# Reading a BLUF domain surface, one side chain at a time

The target is a BLUF domain-containing protein from Alphaproteobacteria, and the sequence used here may be only one domain of it. BLUF domains are known as flavin-based sensors of blue light. The binder is a minibinder, a small helical protein of 82 residues. Every structure and every binding outcome below was computed, and none was measured in a laboratory.

Target sequence: MPRAGGRGESMHRICYMSRAALSGEVDLDGILTVSRLRNGTDGITGLLLADGTRYLQALEGEADAVRACYARIAQDDRHCDIVTVADEAIAQRQFGTWSMDYRDPGLVSRDDYKAQTSLNVAGVTDMWLRAMFVGFAVLSR

Starting binder sequence: QKPTKKQQKIFKKMLKLAKKFDKKWKKAGLKGKPPKEFLIMILMPMFFMALKNGELDEFLDFLDNDEDEDEFLDDLIDELKQ

The two are predicted to dock like this:
């Protein structure tokens, strides 16, 4: 029986939104350190927005790798109430690296976060993907 | 599954907002047909997040505030023009 490697696969994107866990403990440095290591090894690029209460993330890469990454994220108790926004094959990546952008609401205004997010997605040519990230920032509390 | 009466009200207002987005899209000179993507990729995730967080009243308040809606839609249209 051949191994189900799914080789020859197209590039894939999963986008999700979630809420920070009610415990109030957010380990931003831990999230960033583990995510950079794991995503670099697995060839996953994307963008994670966090504003202290919610997360929005796009993950792009080989389909099996992206799905495995998302399965691990879904088991992570640092967030809850995960809503999948997109889960689709794509023709090419929209993000060249994986990065994270955090808004501290005591230090960064919503207008500044909107502008910052627009810069972070300026290279993204998929206009609905840009609109999704800008919309998250505009509605940040 | 039948939506509750509050959910039905919210869906009606989301559709009105999507039609308002369509008008702004066309006025901005953007081509093609707006909008399954606005509803599917932007409004529906907002609704489901609000539902799971117990914040449907706050989401409804957003949908009822024309000034907040206009600002939101104008910001999105400006981004989409780039």
């Amino acid at each position: 029986m051949p191994r189900a490697g799914g080789r020859g696969e197209s590039m894939h994107r999963i986008c999700y939104m979630s809420r920070a866990a009610l415990s109030g403990e957010v380990d931003l440095d831990g999230i960033l350190t583990v995510s950079r290591l794991r995503n670099g090894t697995d060839g996953i690029t994307g963008l994670l927005l966090a504003d202290g209460t919610r997360y929005l993330q796009a993950l792009e890469g080989e389909a099996d790798a992206v799905r495995a990454c998302y399965a691990r994220i879904a088991q992570d108790d640092r967030h809850c109430d995960i809503v999948t926004v997109a889960d689709e094959a794509i023709a090419q990546r929209q993000f060249g690296t994986w990065s994270m952008d955090y808004r501290d609401p005591g230090l960064v205004s919503r207008d500044d976060y909107k502008a910052q997010t627009s810069l972070n997605v300026a290279g993204v040519t998929d206009m609905w993907l840009r609109a999704m990230f800008v919309g998250f920032a505009v509605l940040s509390r | 599954q039948k939506p509750t009466k509050k959910q039905q009200k919210i869906f009606k207002k989301m559709l009105k907002l999507a039609k308002k987005f369509d008008k702004k899209w066309k006025k901005a000179g953007l081509k093609g047909k707006p909008p399954k993507e606005f509803l599917i990729m932007i409004l529906m995730p907002m609704f489901f997040m609000a539902l799971k967080n117990g914040e449907l009243d706050e989401f409804l308040d957003f949908l009822d505030n024309d000034e907040d809606e206009d600002e939101f839609l104008d910001d999105l249209i400006d981004e989409l023009k780039q």

The site combines a long helical stretch of the target, from Lys114 to Leu139, with nearby strands and a loop. Much of it is greasy: Met127, Trp128, Ala131, Met132, Val138 and Leu139 on the helices, Met17, Val83 and Val85 on the strands. Charged residues are interspersed, including Arg19, Arg54, Asp81 and Arg130. For the starting binder, the modelling gave no trustworthy placement on this surface. Each variant below was built on the current lead, meaning the best design up to that point.

## 1. M46F

With M46F in place, the binder was predicted to bind the target far more readily than the start, and it became the current lead. Residue 46 lies in helix 2 of the binder. With Met46 there was no reliable pose, so there are no old contacts to compare. Phe46 was modelled against the target's Met17, Arg54, Met132, Phe136 and Leu139. A likely reason is that a broad aromatic ring suits this mostly greasy pocket.

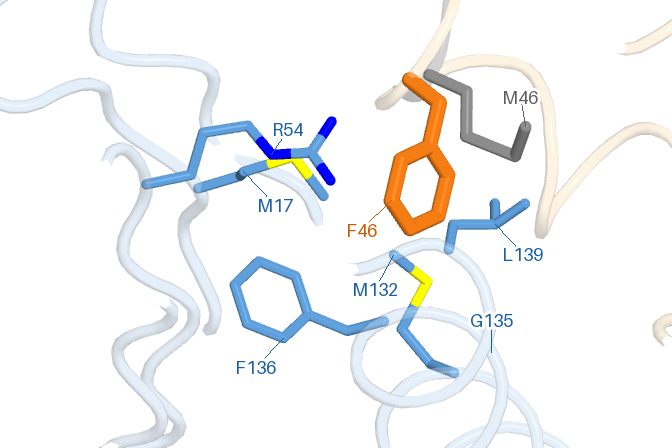
Close-up of M46F, with the old side chain in gray, the new one in orange and the target's Met17, Arg54, Met132, Gly135, Phe136 and Leu139 in blue. These views use one predicted model apiece and draw its polar contacts as dashes; a bond that most other predictions lack is treated as absent in the text.

## 2. F46R

The next variant was F46R, and its predicted binding was far worse, so the Phe46 design stayed in the lead. Of the ring's five contacts, Arg46 kept only the one with the target's Leu139. It also sat close to the target's Arg54, and two positive charges repel. That repulsion, along with the loss of greasy contact, probably explains the drop. Nearby, the binder's Pro45 shifted from Val85 to Met17.

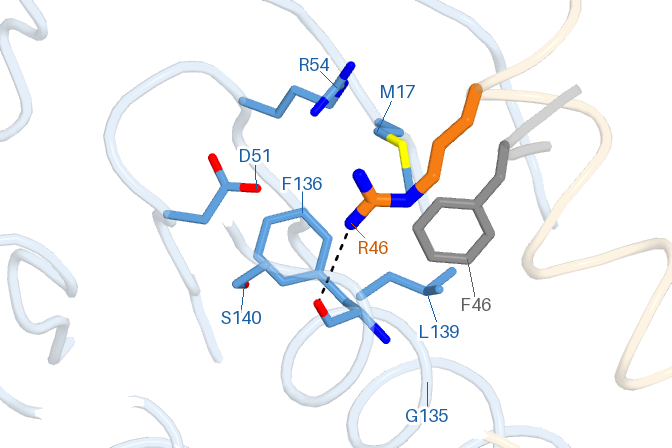
Close-up of F46R with the target's Met17, Asp51, Arg54, Gly135, Phe136, Leu139 and Ser140.

## 3. I42V/F62W

Once I42V and F62W were made together, the binder was expected to grip the target about as tightly as the current lead, which was kept. In helix 2, Ile42 had touched the target's Ala131, while Val42 touched Met132 instead. In helix 3, Phe62 and its replacement Trp62 both rested on Leu139. Both swaps exchange one greasy side chain for another, which may be why so little changed. The pair also lost a contact between the binder's Met49 and the target's Asp81, and a hydrogen bond from the backbone of Leu80 to Arg130, without a clear predicted penalty.

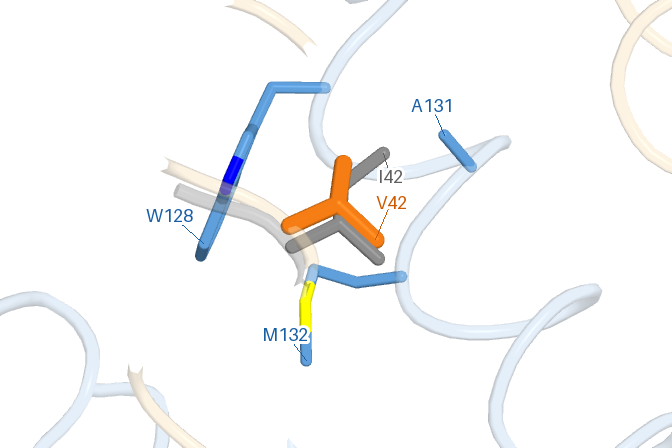
Close-up of I42V with the target's Trp128, Ala131 and Met132.

## 4. F72Y

With F72Y, the binder was predicted to bind the target far less readily, and the lead did not change. Residue 72 is in helix 4, where Phe72 lay against the target's Gly135, Val138 and Leu139. Tyr72 touched exactly the same three residues, so the contacts do not explain the size of the fall. The one chemical difference is a hydroxyl group, and a plausible inference is that this polar group is poorly placed in such greasy surroundings.

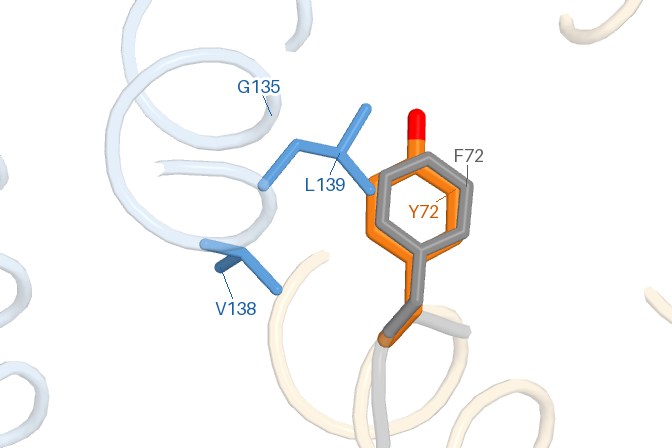
Close-up of F72Y with the target's Gly135, Val138 and Leu139.

## 5. P45L/F46L

The changes here were P45L and F46L, neighbors in helix 2, and predicted binding became far worse. The lead stood. Before, Pro45 had touched the target's Val85 and Met132, while Phe46 filled its pocket around Met17, Arg54, Met132, Phe136 and Leu139. Afterward the model found no dependable pose, leaving no new contacts to read. Leucine is greasy but has no ring, so greasiness alone may not be enough here. The pair cannot show which replacement did the harm.

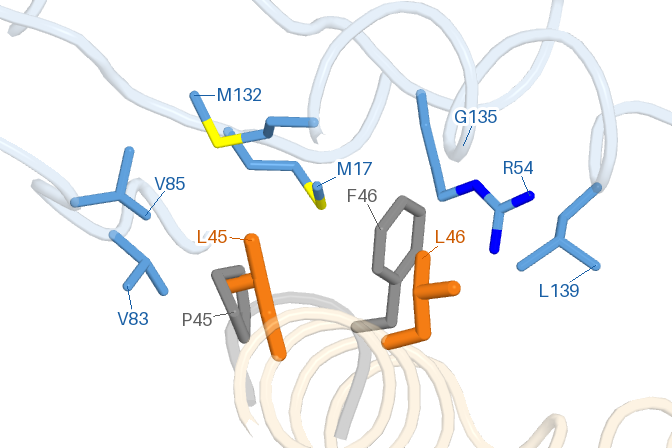
Close-up of F46L and P45L with the target's Met17, Arg54, Val83, Val85, Met132, Gly135 and Leu139.

## 6. F72E

After F72E, the binder was modelled as gripping the target far more loosely than the current lead, which remained in place. Glu72 did find partners, forming salt bridges with the target's Arg110 and Arg141. But it kept only Val138 of the three residues Phe72 had touched. The new charge pairs apparently did not repay the lost greasy contact. Changes also spread to helix 2, where Pro45 and Phe46 both let go of the target's Met132.

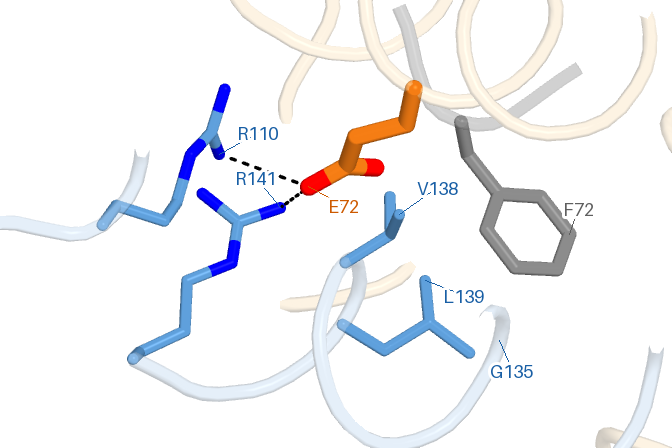
Close-up of F72E with the target's Arg110, Gly135, Val138, Leu139 and Arg141.

## 7. I42W

I42W, a single change in helix 2, left the binder predicted to bind far less readily, so the lead was unchanged. Ile42 had rested on the target's Ala131, but with Trp42 no credible pose emerged. Tryptophan is much larger than isoleucine, and crowding is a reasonable suspicion. That fits the earlier variant in which the smaller Val42 was tolerated, although it was tested together with F62W.

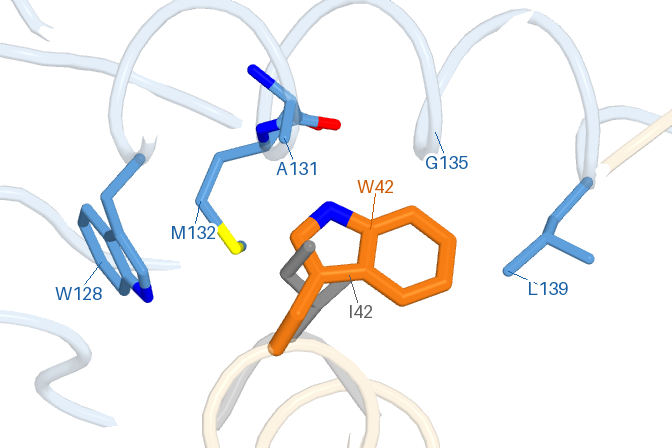
Close-up of I42W with the target's Trp128, Ala131, Met132, Gly135 and Leu139.

## 8. P45V

This time the change was P45V alone, and the prediction was again far worse binding. The lead was retained. Pro45 had touched the target's Val85 and Met132, while the Val45 version gave no usable pose. Valine is also small and greasy, so polarity cannot be the explanation. Proline's ring makes its backbone unusually rigid, and losing that rigidity may matter, though no contacts are available to test the idea.

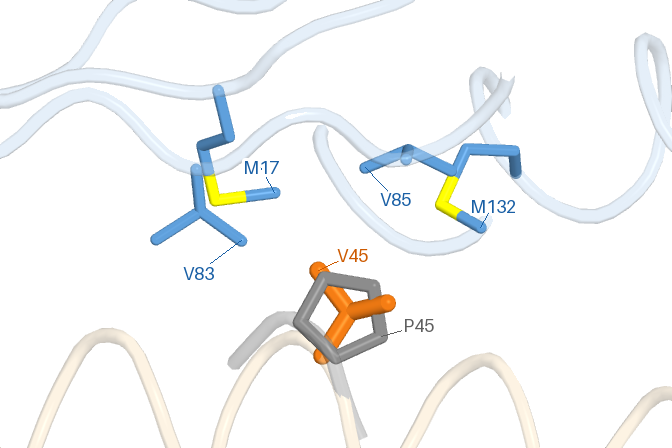
Close-up of P45V with the target's Met17, Val83, Val85 and Met132.

## 9. P45K/F72W

Once P45K and F72W were combined, the binder was expected to hold the target far more loosely than the current lead, which was not replaced. Pro45 had touched Val85 and Met132 on the target, and Phe72 had touched Gly135, Val138 and Leu139. Neither new side chain could be placed with confidence. Lysine brings a positive charge to a greasy spot, a probable handicap, but the result cannot be divided between the two changes.

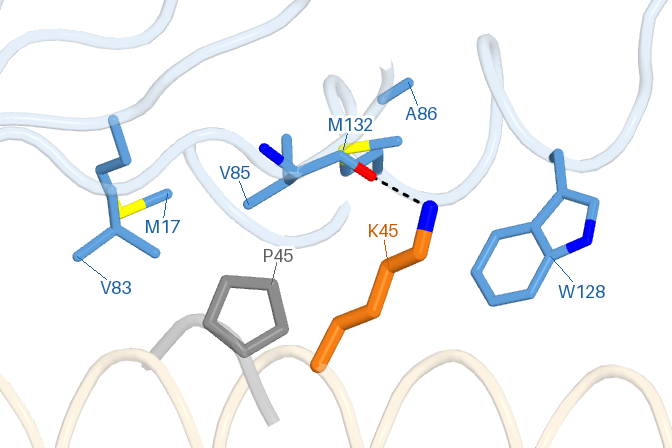
Close-up of P45K with the target's Met17, Val83, Val85, Ala86, Trp128 and Met132.

## 10. M41K/M49F

With M41K and M49F added in helix 2, the binder was predicted to bind the target far more readily, and this variant became the current lead. Met41 had made only slight contact with the target's Trp128. At Lys41, the backbone, not the new side chain, formed a hydrogen bond to Trp128. Met49 had touched Met17, Ser18, Arg19 and Asp81. Phe49 kept the first three and exchanged Asp81 for Arg54 and Val83. The larger aromatic surface of Phe49 may have helped, but the two changes were never tested apart.

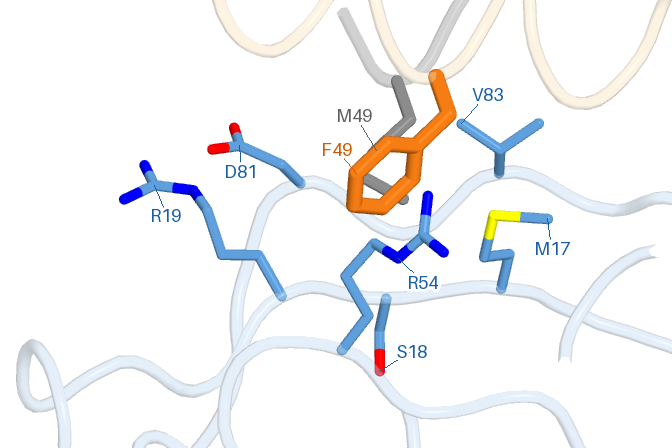
Close-up of M49F with the target's Met17, Ser18, Arg19, Arg54, Asp81 and Val83.

## 11. L80F

The change was L80F, near the end of helix 4, and predicted binding was far worse than with the new lead, which stayed. Leu80 had touched the target's Met127. Phe80 kept that contact and added Ala131, so its own contacts do not account for the loss. Meanwhile the binder's Ile42 lost the target's Trp128 and Met132. One possible reading is that the bulkier ring disturbed its surroundings.

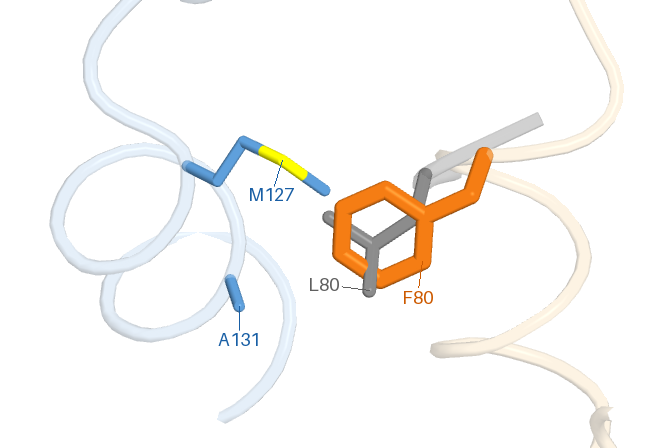
Close-up of L80F with the target's Met127 and Ala131.

## 12. F48R/K52R

After F48R and K52R, both in helix 2, the binder was modelled as gripping the target about as tightly as the current lead, so no replacement was made. Phe48 had only grazed the target's Val83. Arg48 rested on Val83, and its side chain hydrogen-bonded to the backbone of Thr84. Arg52 kept Lys52's contacts with Asp81 and Val83 and its hydrogen bond to the backbone of Ile82, and added a salt bridge with Asp81. Residue 52 stayed positive beside a negative partner, which may be why the swap was tolerated.

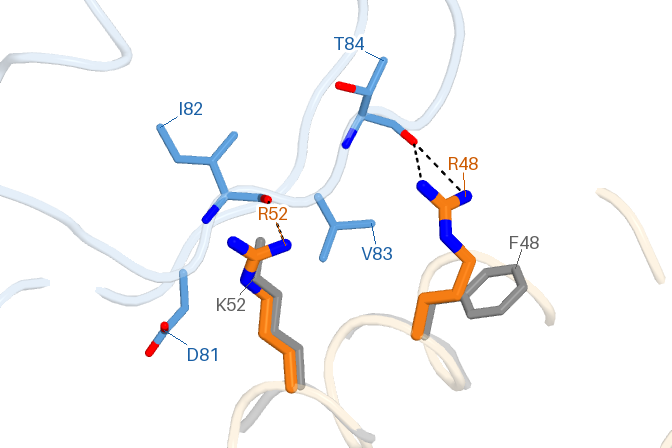
Close-up of K52R and F48R with the target's Asp81, Ile82, Val83 and Thr84.

## 13. F38L

With F38L, at the start of helix 2, the binder was predicted to bind the target less readily, a plain loss but not among the largest. The lead held its place. Phe38 had touched the target's Met127, Trp128 and Ala131, while Leu38 reached only the first two. The binder's Ile42 also lost Trp128. Leucine is smaller and has no aromatic ring, so it probably covers less of this patch.

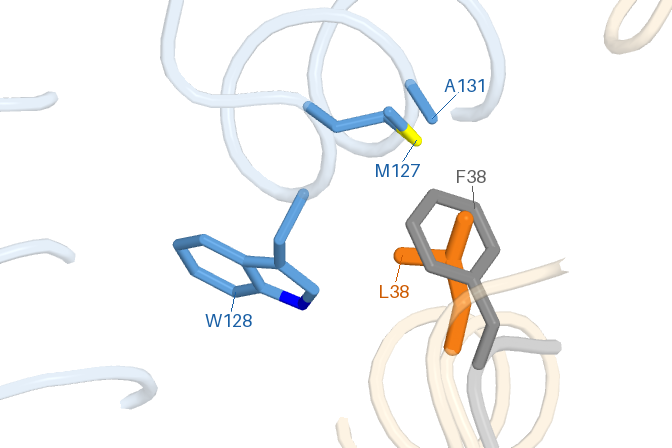
Close-up of F38L with the target's Met127, Trp128 and Ala131.

## 14. F62K

F62K was the change in helix 3, and predicted binding worsened, again plainly rather than drastically. The lead was kept. Phe62 had rested on the target's Leu139. Lys62 lost that contact, and although its side chain hydrogen-bonded to the backbone of Ser140, it sat near the positive charge of Arg110. Giving up greasy contact for a place beside a like charge is the likely cost.

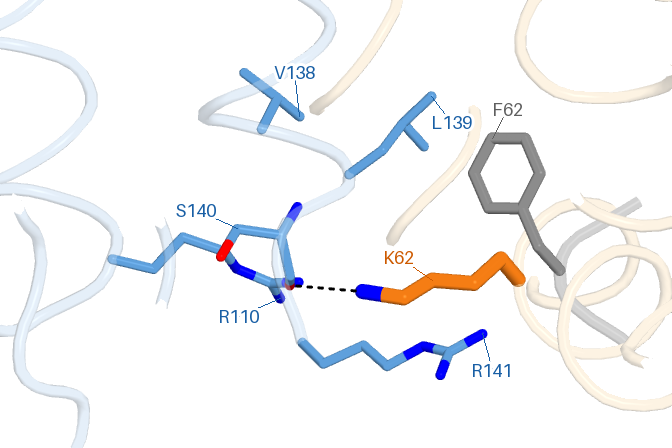
Close-up of F62K with the target's Arg110, Val138, Leu139, Ser140 and Arg141.

## 15. F38A/F72L

Once F38A and F72L were made together, the binder was expected to grip the target far more loosely than the current lead, which carried on. Ala38 kept only Trp128 of Phe38's three target contacts. Leu72 kept Val138 but lost Leu139. The binder's Glu71 gained a salt bridge with the target's Lys114, while Trp25, Ile42 and Pro45 each lost a contact. Two smaller side chains probably left the greasy surface less well covered, though their shares cannot be separated.

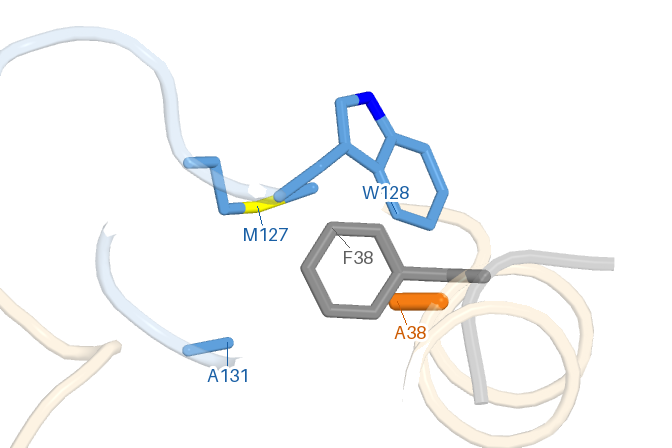
Close-up of F38A with the target's Met127, Trp128 and Ala131.

## 16. K52R

With K52R alone, the binder was predicted to bind about as readily as the current lead, which was left as it was. Arg52 kept Lys52's contact with the target's Asp81 and its side-chain hydrogen bond to the backbone of Ile82, but lost Val83. No salt bridge with Asp81 appeared this time. Both side chains are long and positively charged, which fits the small effect.

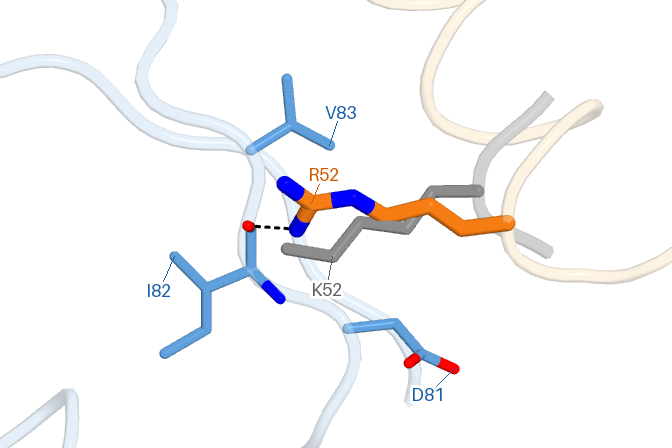
Close-up of K52R with the target's Asp81, Ile82 and Val83.

## The final design

The best design overall was the M41K/M49F variant, which also carries M46F. It was predicted to bind far better than the start, with a confidently modelled interface. Whether it binds in reality is unknown.

Final binder sequence: QKPTKKQQKIFKKMLKLAKKFDKKWKKAGLKGKPPKEFLIKILMPFFFFALKNGELDEFLDFLDNDEDEDEFLDDLIDELKQ

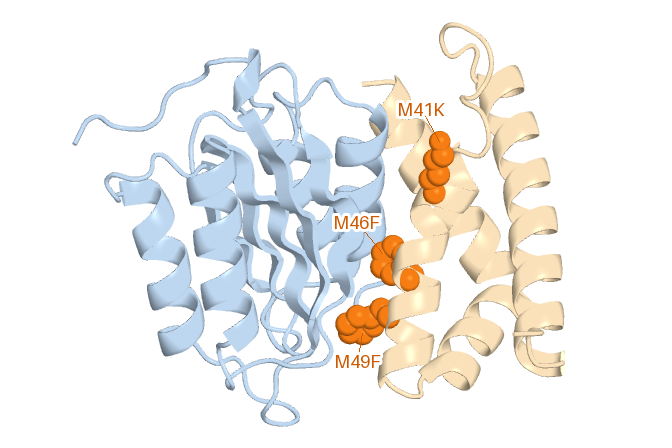
The whole final complex, with the target in pale blue, the binder in pale orange and the side chains that differ from the start as orange spheres.

## What this target wants from a binder

The predictions favor a greasy, closely fitted helix 2. Position 46 is the clearest case: phenylalanine did far better than methionine or arginine, and leucine failed in a pair. Position 45 favored proline, since valine failed alone and leucine and lysine failed in pairs. Position 42 seems to need a modest greasy side chain, with tryptophan to be avoided. Position 38 favors phenylalanine over leucine. Phenylalanine at 49 looks promising, but its benefit was never separated from that of lysine at 41.

On helix 4, position 72 favors phenylalanine: tyrosine and glutamate each failed alone, and tryptophan and leucine failed in pairs. Leucine at 80 was preferred to phenylalanine. In helix 3, position 62 favors a greasy aromatic over lysine, near the target's Arg110.

Charge appears useful at the edges. Either lysine or arginine serves at position 52, beside the target's Asp81. In the final model, the binder's Asp75 pairs with Lys114 and Glu79 with Arg130, sensible contacts to keep, although neither was tested by a change. What the predictions advise against is adding positive charge near Arg54 or Arg110, or giving up greasy contact around Val138 and Leu139 for new salt bridges.